The target is ribonuclease P protein component 4 from a Candidatus Woesearchaeota archaeon.

Target sequence: MPKTYNKKPIQQQKIAEKRIKFLFQHAKEMFREDSRISDKYINMARRIAMKYKIRIPSSLKKRFCKNCHKYLVPGVNCRVRIHKHRLIYYCFGCKHYMRHPVK

Starting nanobody, numbered sequentially along the chain: QVQLVETGGGLVQPGGSLRLSCTASGFTFSDYDMTWYRQAPGKQRELVAVILSDYGSGNYTDSVRGRFTISRDNTKNMVYLQMNSLKPEDTAVYYCNVMNGDSWGQGTQVTVSS

Backbone model:
Amino acid sequence: MPKTYNKKPIQQQKIAEKRIKFLFQHAKEMFREDSRISDKYINMARRIAMKYKIRIPSSLKKRFCKNCHKYLVPGVNCRVRIHKHRLIYYCFGCKHYMRHPVK
Amino acid sequence: QVQLVETGGGLVQPGGSLRLSCTASGFTFSDYDMTWYRQAPGKQRELVAVILSDYGSGNYTDSVRGRFTISRDNTKNMVYLQMNSLKPEDTAVYYCNVMNGDSWGQGTQVTVSS
């Protein structure tokens, strides 16, 4: 039988994964009202991921700049292009390129 | 489970147009980026277009930019590919998918020949 003294790391990671997804959903919803709130939610999600050693899924990694960590909205604060089998994001805020393979 | 059904392919002459449709099910469609791929005989599958979930912007490879338009209807769980000014090199089986998804439909054949 499993020993339970405190919440186990596996259950804590599952709760943290749900919180991360929730923060990304809120970041999306808040962008039009105040993009700084979206950036705050992204930073909260990143801190939770680091604390619990969670890899943010690639589908969510495309939603913020890897360099400056702003929430990204194509056509507003970033540009997206396809080159070969990659999505190329260009962040207008920090002028960084991100390359995401598309299988 | 994810299911994708592509329709709208056919035989057209160079310079013609086709509109492909993709019906998606088994996931919350509006949350996901959608892609169109094509595969010609003897060649690797290549990415053609991407439509992002957040703001619906279409993104294209250079070979189709200006000729193809990707769009989506989140109320019907559908993705479309309007193909104009078709060329023989566009001949392929076209597939839609969730970006980086592992489930594939049967595709729809597009043949461009005089």
């Amino acid at each position: 039988m499993p020993k339970t003294y405190n919440k186990k790391p596996i259950q804590q990671q599952k709760i943290a994964e749900k919180r991360i997804k929730f923060l990304f959903q809120h970041a999306k919803e808040m962008f039009r009202e105040d993009s700084r709130i979206s950036d705050k939610y992204i930073n909260m999600a990143r801190r939770i991921a680091m604390k619990y050693k969670i890899r943010i899924p690639s589908s969510l990694k495309k939603r913020f700049c890897k360099n400056c960590h702003k929430y990204l909205v194509p056509g507003v604060n970033c540009r997206v292009r396809i080159h070969k089998h990659r999505l190329i994001y260009y962040c207008f805020g920090c002028k960084h390129y991100m390359r995401h393979p598309v299988k | 489970q994810v299911q994708l059904v592509e329709t709208g392919g056919g035989l057209v002459q160079p310079g013609g147009s086709l509109r492909l449709s993709c019906t998606a099910s088994g996931f919350t469609f509006s949350d996901y980026d959608m892609t169109w791929y094509r595969q010609a005989p003897g060649k690797q599958r290549e990415l053609v277009a991407v439509i992002l979930s957040d703001y619906g912007s279409g993104n294209y490879t250079d070979s189709v930019r200006g000729r193809f338009t990707i769009s989506r209807d989140n109320t019907k769980n559908m993705v479309y590919l309007q193909m104009n000014s078709l060329k023989p090199e566009d001949t392929a089986v076209y597939y839609c998918n969730v970006m980086n998804g592992d489930s594939w439909g049967q595709g729809t054949q597009v043949t461009v020949s005089s």

All structures and effects on binding here are computed, and none has been tested experimentally.

## Design 1: three CDR2 positions

Do S53T, D54M and N59D together cost any predicted binding? No, it holds about level, and the starting nanobody remains the working design.

M54 trades aspartate's salt bridge with target K28 and hydrogen bond to Y71 for packing on V73. D59 leaves target V80 but gains R81 and a hydrogen bond to the I82 backbone, while T53 only grazes the target, as serine did. Losses and gains may cancel.

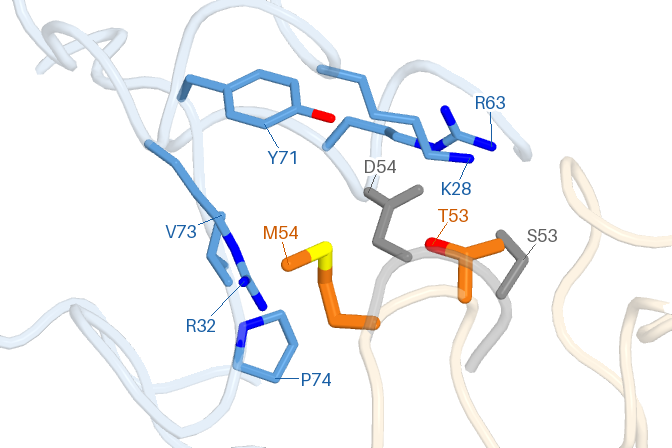
D54M and S53T near target K28, R63, Y71 and V73, with old side chains gray, new ones orange and target residues blue. Here and below, any dashes link polar atoms that lie close in one sampled model; the text follows the consensus of the predictions, so the two can differ.

## Design 2: tyrosine in CDR1

Is D33Y predicted to be better, worse or a tie? Much worse.

The binder's D33 forms a salt bridge with K62 on a target helix. With tyrosine, which is bulky and uncharged, no reliable bound arrangement emerges. The lost charge pair is a likely cause.

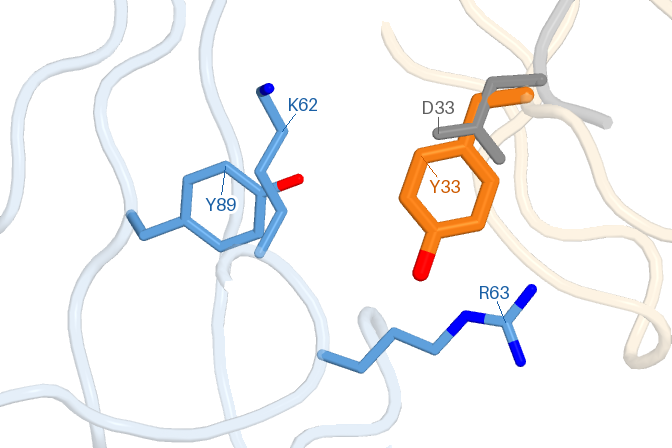
D33Y with target K62, R63 and Y89.

## Design 3: methionine in CDR3

Does N100M weaken or strengthen the modeled association? It weakens it.

The binder's N100 hydrogen-bonds to the backbone of K103, at the end of the target chain. Methionine lacks asparagine's amide, and its placement is uncertain, so the loss of that bond is an inference.

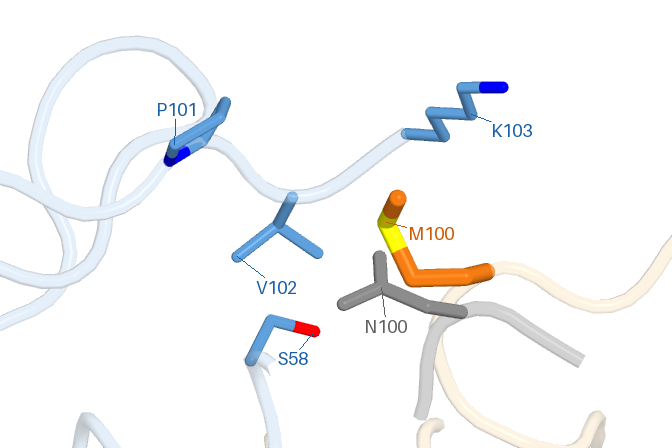
N100M with target P101, V102 and K103.

## Design 4: leucine in CDR3

Where does N100L land relative to the working design? Below it in predicted binding.

Leucine is close to asparagine in size, yet this complex is also poorly defined. That suggests the target's K103 backbone needs a polar partner more than a particular volume.

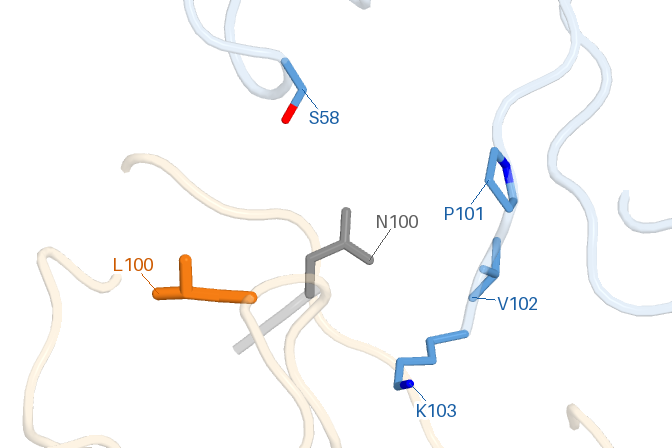
N100L with target P101, V102 and K103.

## Design 5: small side chains

Is the combination of S53A, S57G and G101S expected to outperform the working design? No, they perform alike, and it is set aside.

Binder position 53 skims target K28 and R63 either way, G57 gives up a faint touch on P74, and binder position 101 has no lasting contact before or after. Little at the interface changes.

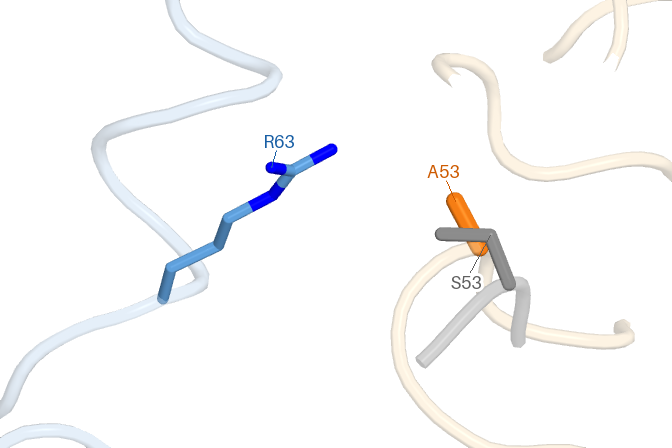
S53A beside target R63.

## Design 6: serine in CDR1

Would ordering D33S give a better binder? No, the prediction is a worse one.

Serine is small and polar but cannot form a salt bridge with target K62, and the binder finds no dependable position. Tyrosine's bulk therefore seems an incomplete explanation, since both replacements remove the negative charge.

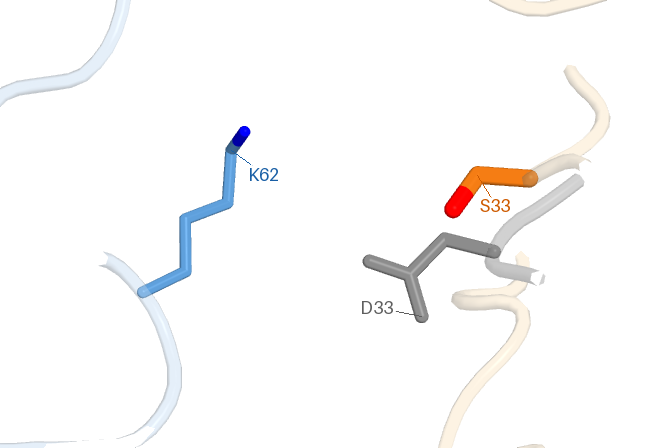
D33S beside target K62.

## Design 7: CDR2 and CDR3 together

Do D54V, M99F and D102P cost any predicted binding? No, they gain binding, and this becomes the working design.

F99 keeps methionine's packing on target L87 and V102 and adds H100, plausibly because a ring offers a broad nonpolar face. V54 exchanges the links to target K28 and Y71 for packing on R63, while the binder's P102 makes no stable contact. Framework Y37 shifts from target K103 to V102, which the binder's N100 now also touches. The credit cannot yet be divided.

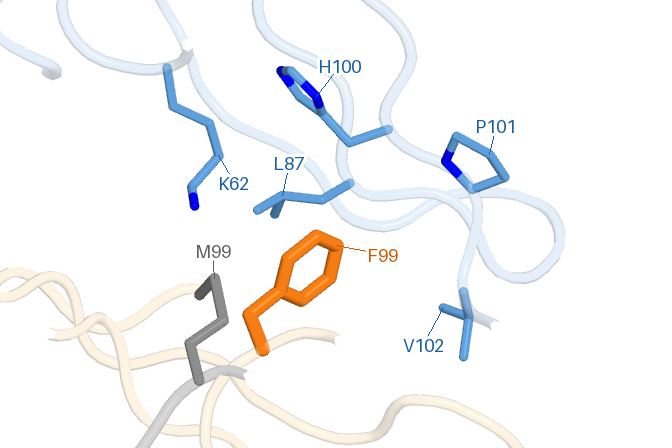
M99F with target L87, H100 and V102.

## Design 8: CDR1 and CDR2 together

Do D31S and L52Y make for a better design, a worse one or a tie? A far worse one, by prediction.

S31 only brushes the target, much as D31 did. Y52 keeps leucine's packing on target P74 and adds V80. Other contacts appear too, but the binder's V50 loses target I82 and L87, and F99 loses H100. The larger ring may lever the binder off these strand residues, though neither substitution is isolated.

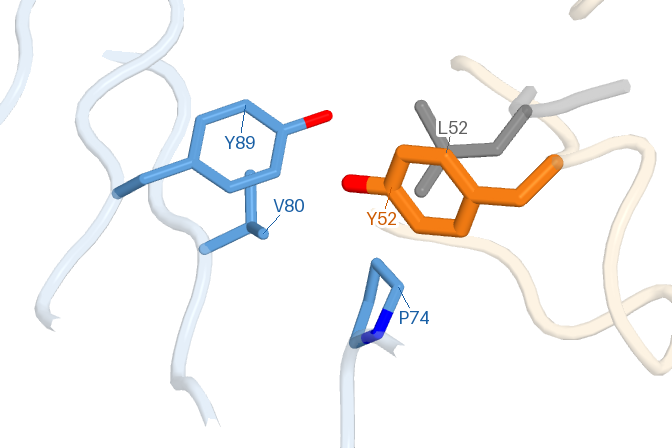
L52Y with target P74, V80 and Y89.

## Design 9: an amide and a longer side chain

Does pairing D33N with V50M weaken or strengthen the computed association? It weakens it sharply.

No trustworthy complex emerges. Asparagine keeps aspartate's shape without the charge that pairs with target K62, and methionine may be too long for valine's place against I82 and L87. Either could be responsible, although the result fits the earlier losses at position 33.

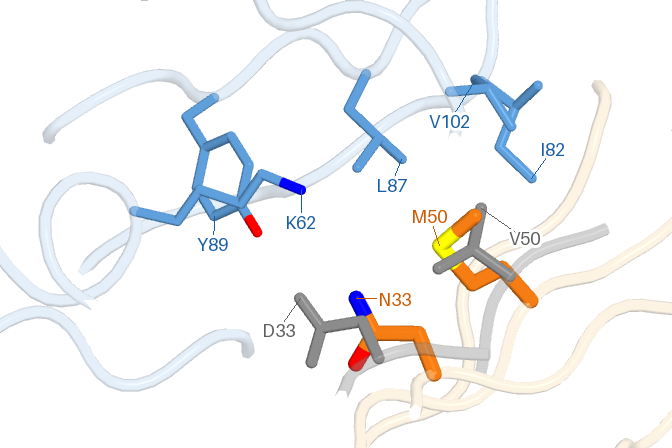
V50M and D33N with target K62, I82 and L87.

## Design 10: leucine at 99

Where does F99L land against the working design? Its predicted binding falls below.

Leucine retains target V102 but loses L87 and H100. Being hydrophobic is apparently not enough here, and phenylalanine's reach across all three residues seems to matter.

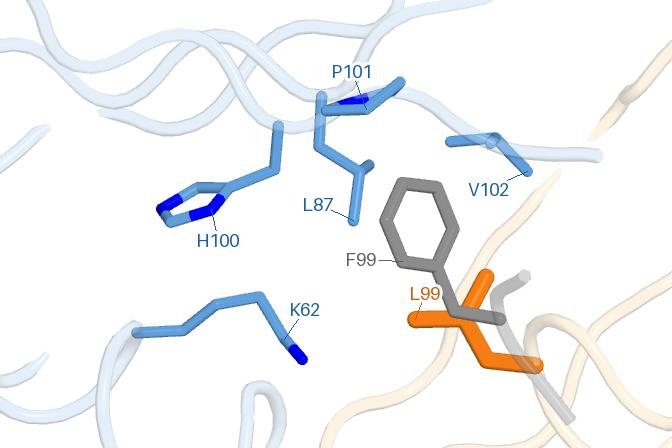
F99L with target L87, H100 and V102.

## Design 11: threonine at 59

Is N59T predicted to outperform the working design? No, the two are about equal, so N59 stays.

Asparagine packs on target V80, whereas threonine hydrogen-bonds to the V80 backbone and packs on I82. This stretch of strand appears to accept more than one small polar partner.

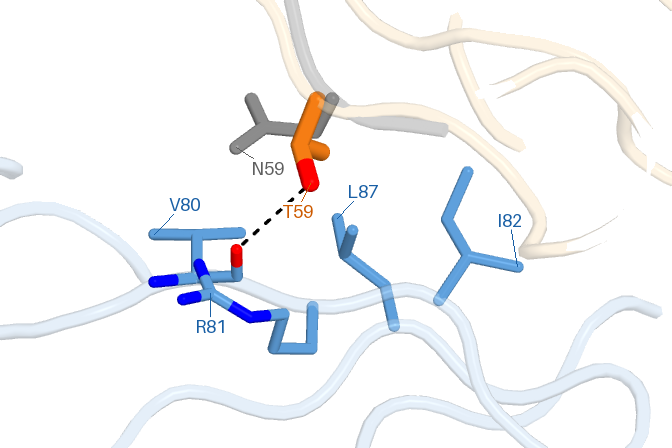
N59T with target V80, R81 and I82.

## Design 12: arginine at 52

Would ordering L52R give a better binder? No, it is expected to be much worse.

The binder's L52 rests on P74 in a target loop. Arginine brings a long, charged side chain to this nonpolar contact, and the bound arrangement becomes uncertain. Together with the tyrosine design, this hints that the site favors a compact hydrophobic residue.

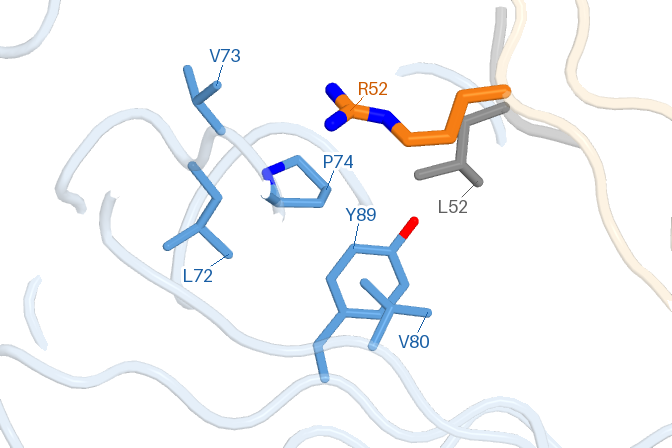
L52R laid onto the earlier design's pose, with target V73, P74 and V80.

## Design 13: valine at 53

Does S53V cost any modeled binding? No, it gains binding and is carried into the working design.

Serine hardly reaches target R63, but valine packs against it, probably using the hydrocarbon stretch of the arginine side chain. Alanine and threonine, tried alongside other substitutions, offer less nonpolar surface and only grazed it.

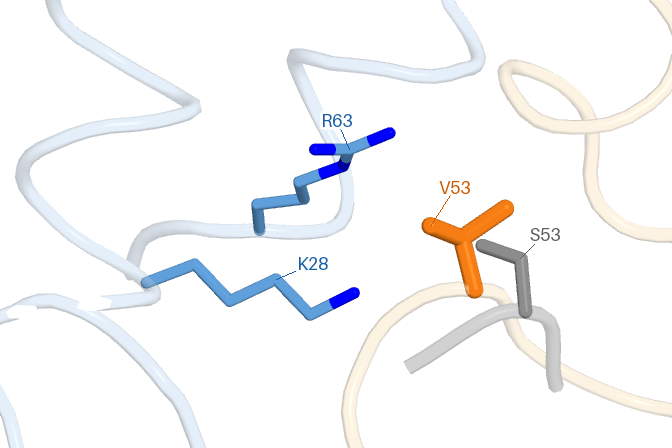
S53V with target K28 and R63.

## Design 14: alanines in CDR2

Are Y55A and S57A together better, worse or a tie? Better in the prediction, and both join the working design.

Y55 now only skims target V73 and P74, whereas A55 packs on P74. Binder position 57 has no lasting contact either way. Removing the ring may let CDR2 settle closer, but the two substitutions are not tested separately.

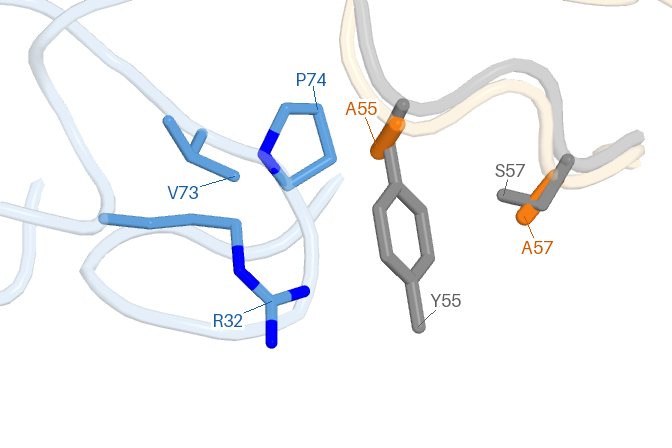
Y55A and S57A with target R32, V73 and P74.

## Design 15: tyrosine at 100

Does N100Y weaken or strengthen the predicted association? It weakens it, so the working design stands.

The binder's N100 now hydrogen-bonds to the backbones of target P101 and K103 and packs on V102 and K103. Tyrosine keeps the P101 bond and reaches S58 but loses the rest. That loss seems to outweigh a regained contact between the binder's V50 and target L87.

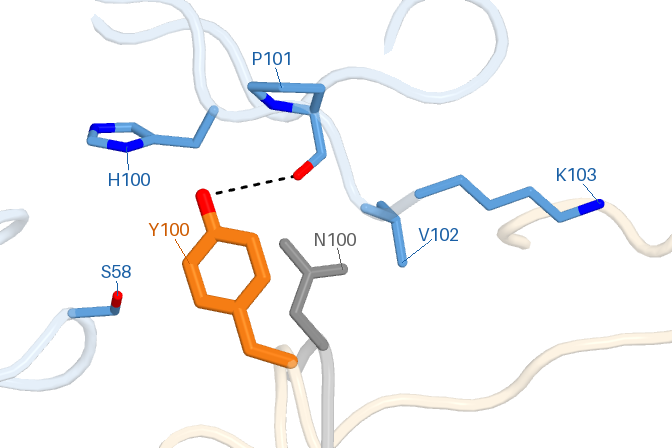
N100Y with target S58, P101, V102 and K103.

## Design 16: adjacent CDR3 positions

Where does F99L with N100I land relative to the working design? Below it, as modeled.

L99 again holds only target V102, and I100 keeps none of asparagine's contacts. The binder's Y37 moves from target V102 to K103 and V50 picks up L87, apparently without compensating. Both positions have already shown losses when changed singly.

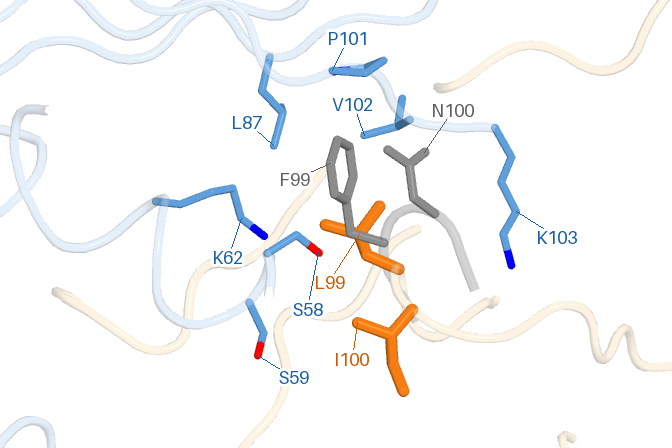
F99L and N100I with target L87, P101, V102 and K103.

## What the target favors

Design 14 is the best overall, with a confidently modeled interface and far better predicted binding than the start. It carries S53V, D54V, Y55A, S57A, M99F and D102P.

Final sequence: QVQLVETGGGLVQPGGSLRLSCTASGFTFSDYDMTWYRQAPGKQRELVAVILVVAGAGNYTDSVRGRFTISRDNTKNMVYLQMNSLKPEDTAVYYCNVFNGPSWGQGTQVTVSS

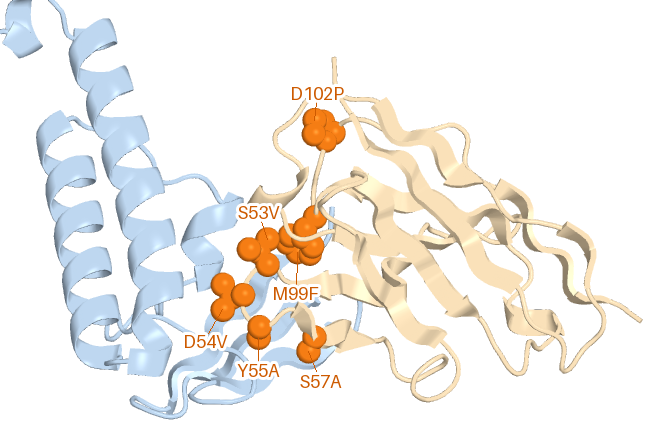
The final complex, with the target pale blue, the binder pale orange and side chains that differ from the start as orange spheres.

The predictions favor a negative charge at binder position 33, facing target K62, and asparagine at 100, bonding to the backbone of the target's tail. Beside it, phenylalanine at 99 spans target L87, H100 and V102.

In CDR2 they favor compact nonpolar residues: V50 on target I82, L52 on P74 and V80, V53 on R63, V54 on R63 and the Y71 to P74 loop, and A55 on P74. Position 59 tolerates small polar alternatives. The binder's framework Y37 and L47 also cover target V102, and D31 pairs with target K21 in the final model, though none of the three is tested alone.

The predictions argue against neutralizing D33, replacing N100 with a hydrophobic or aromatic residue, shrinking F99 to leucine, or putting a large or positively charged side chain at 52.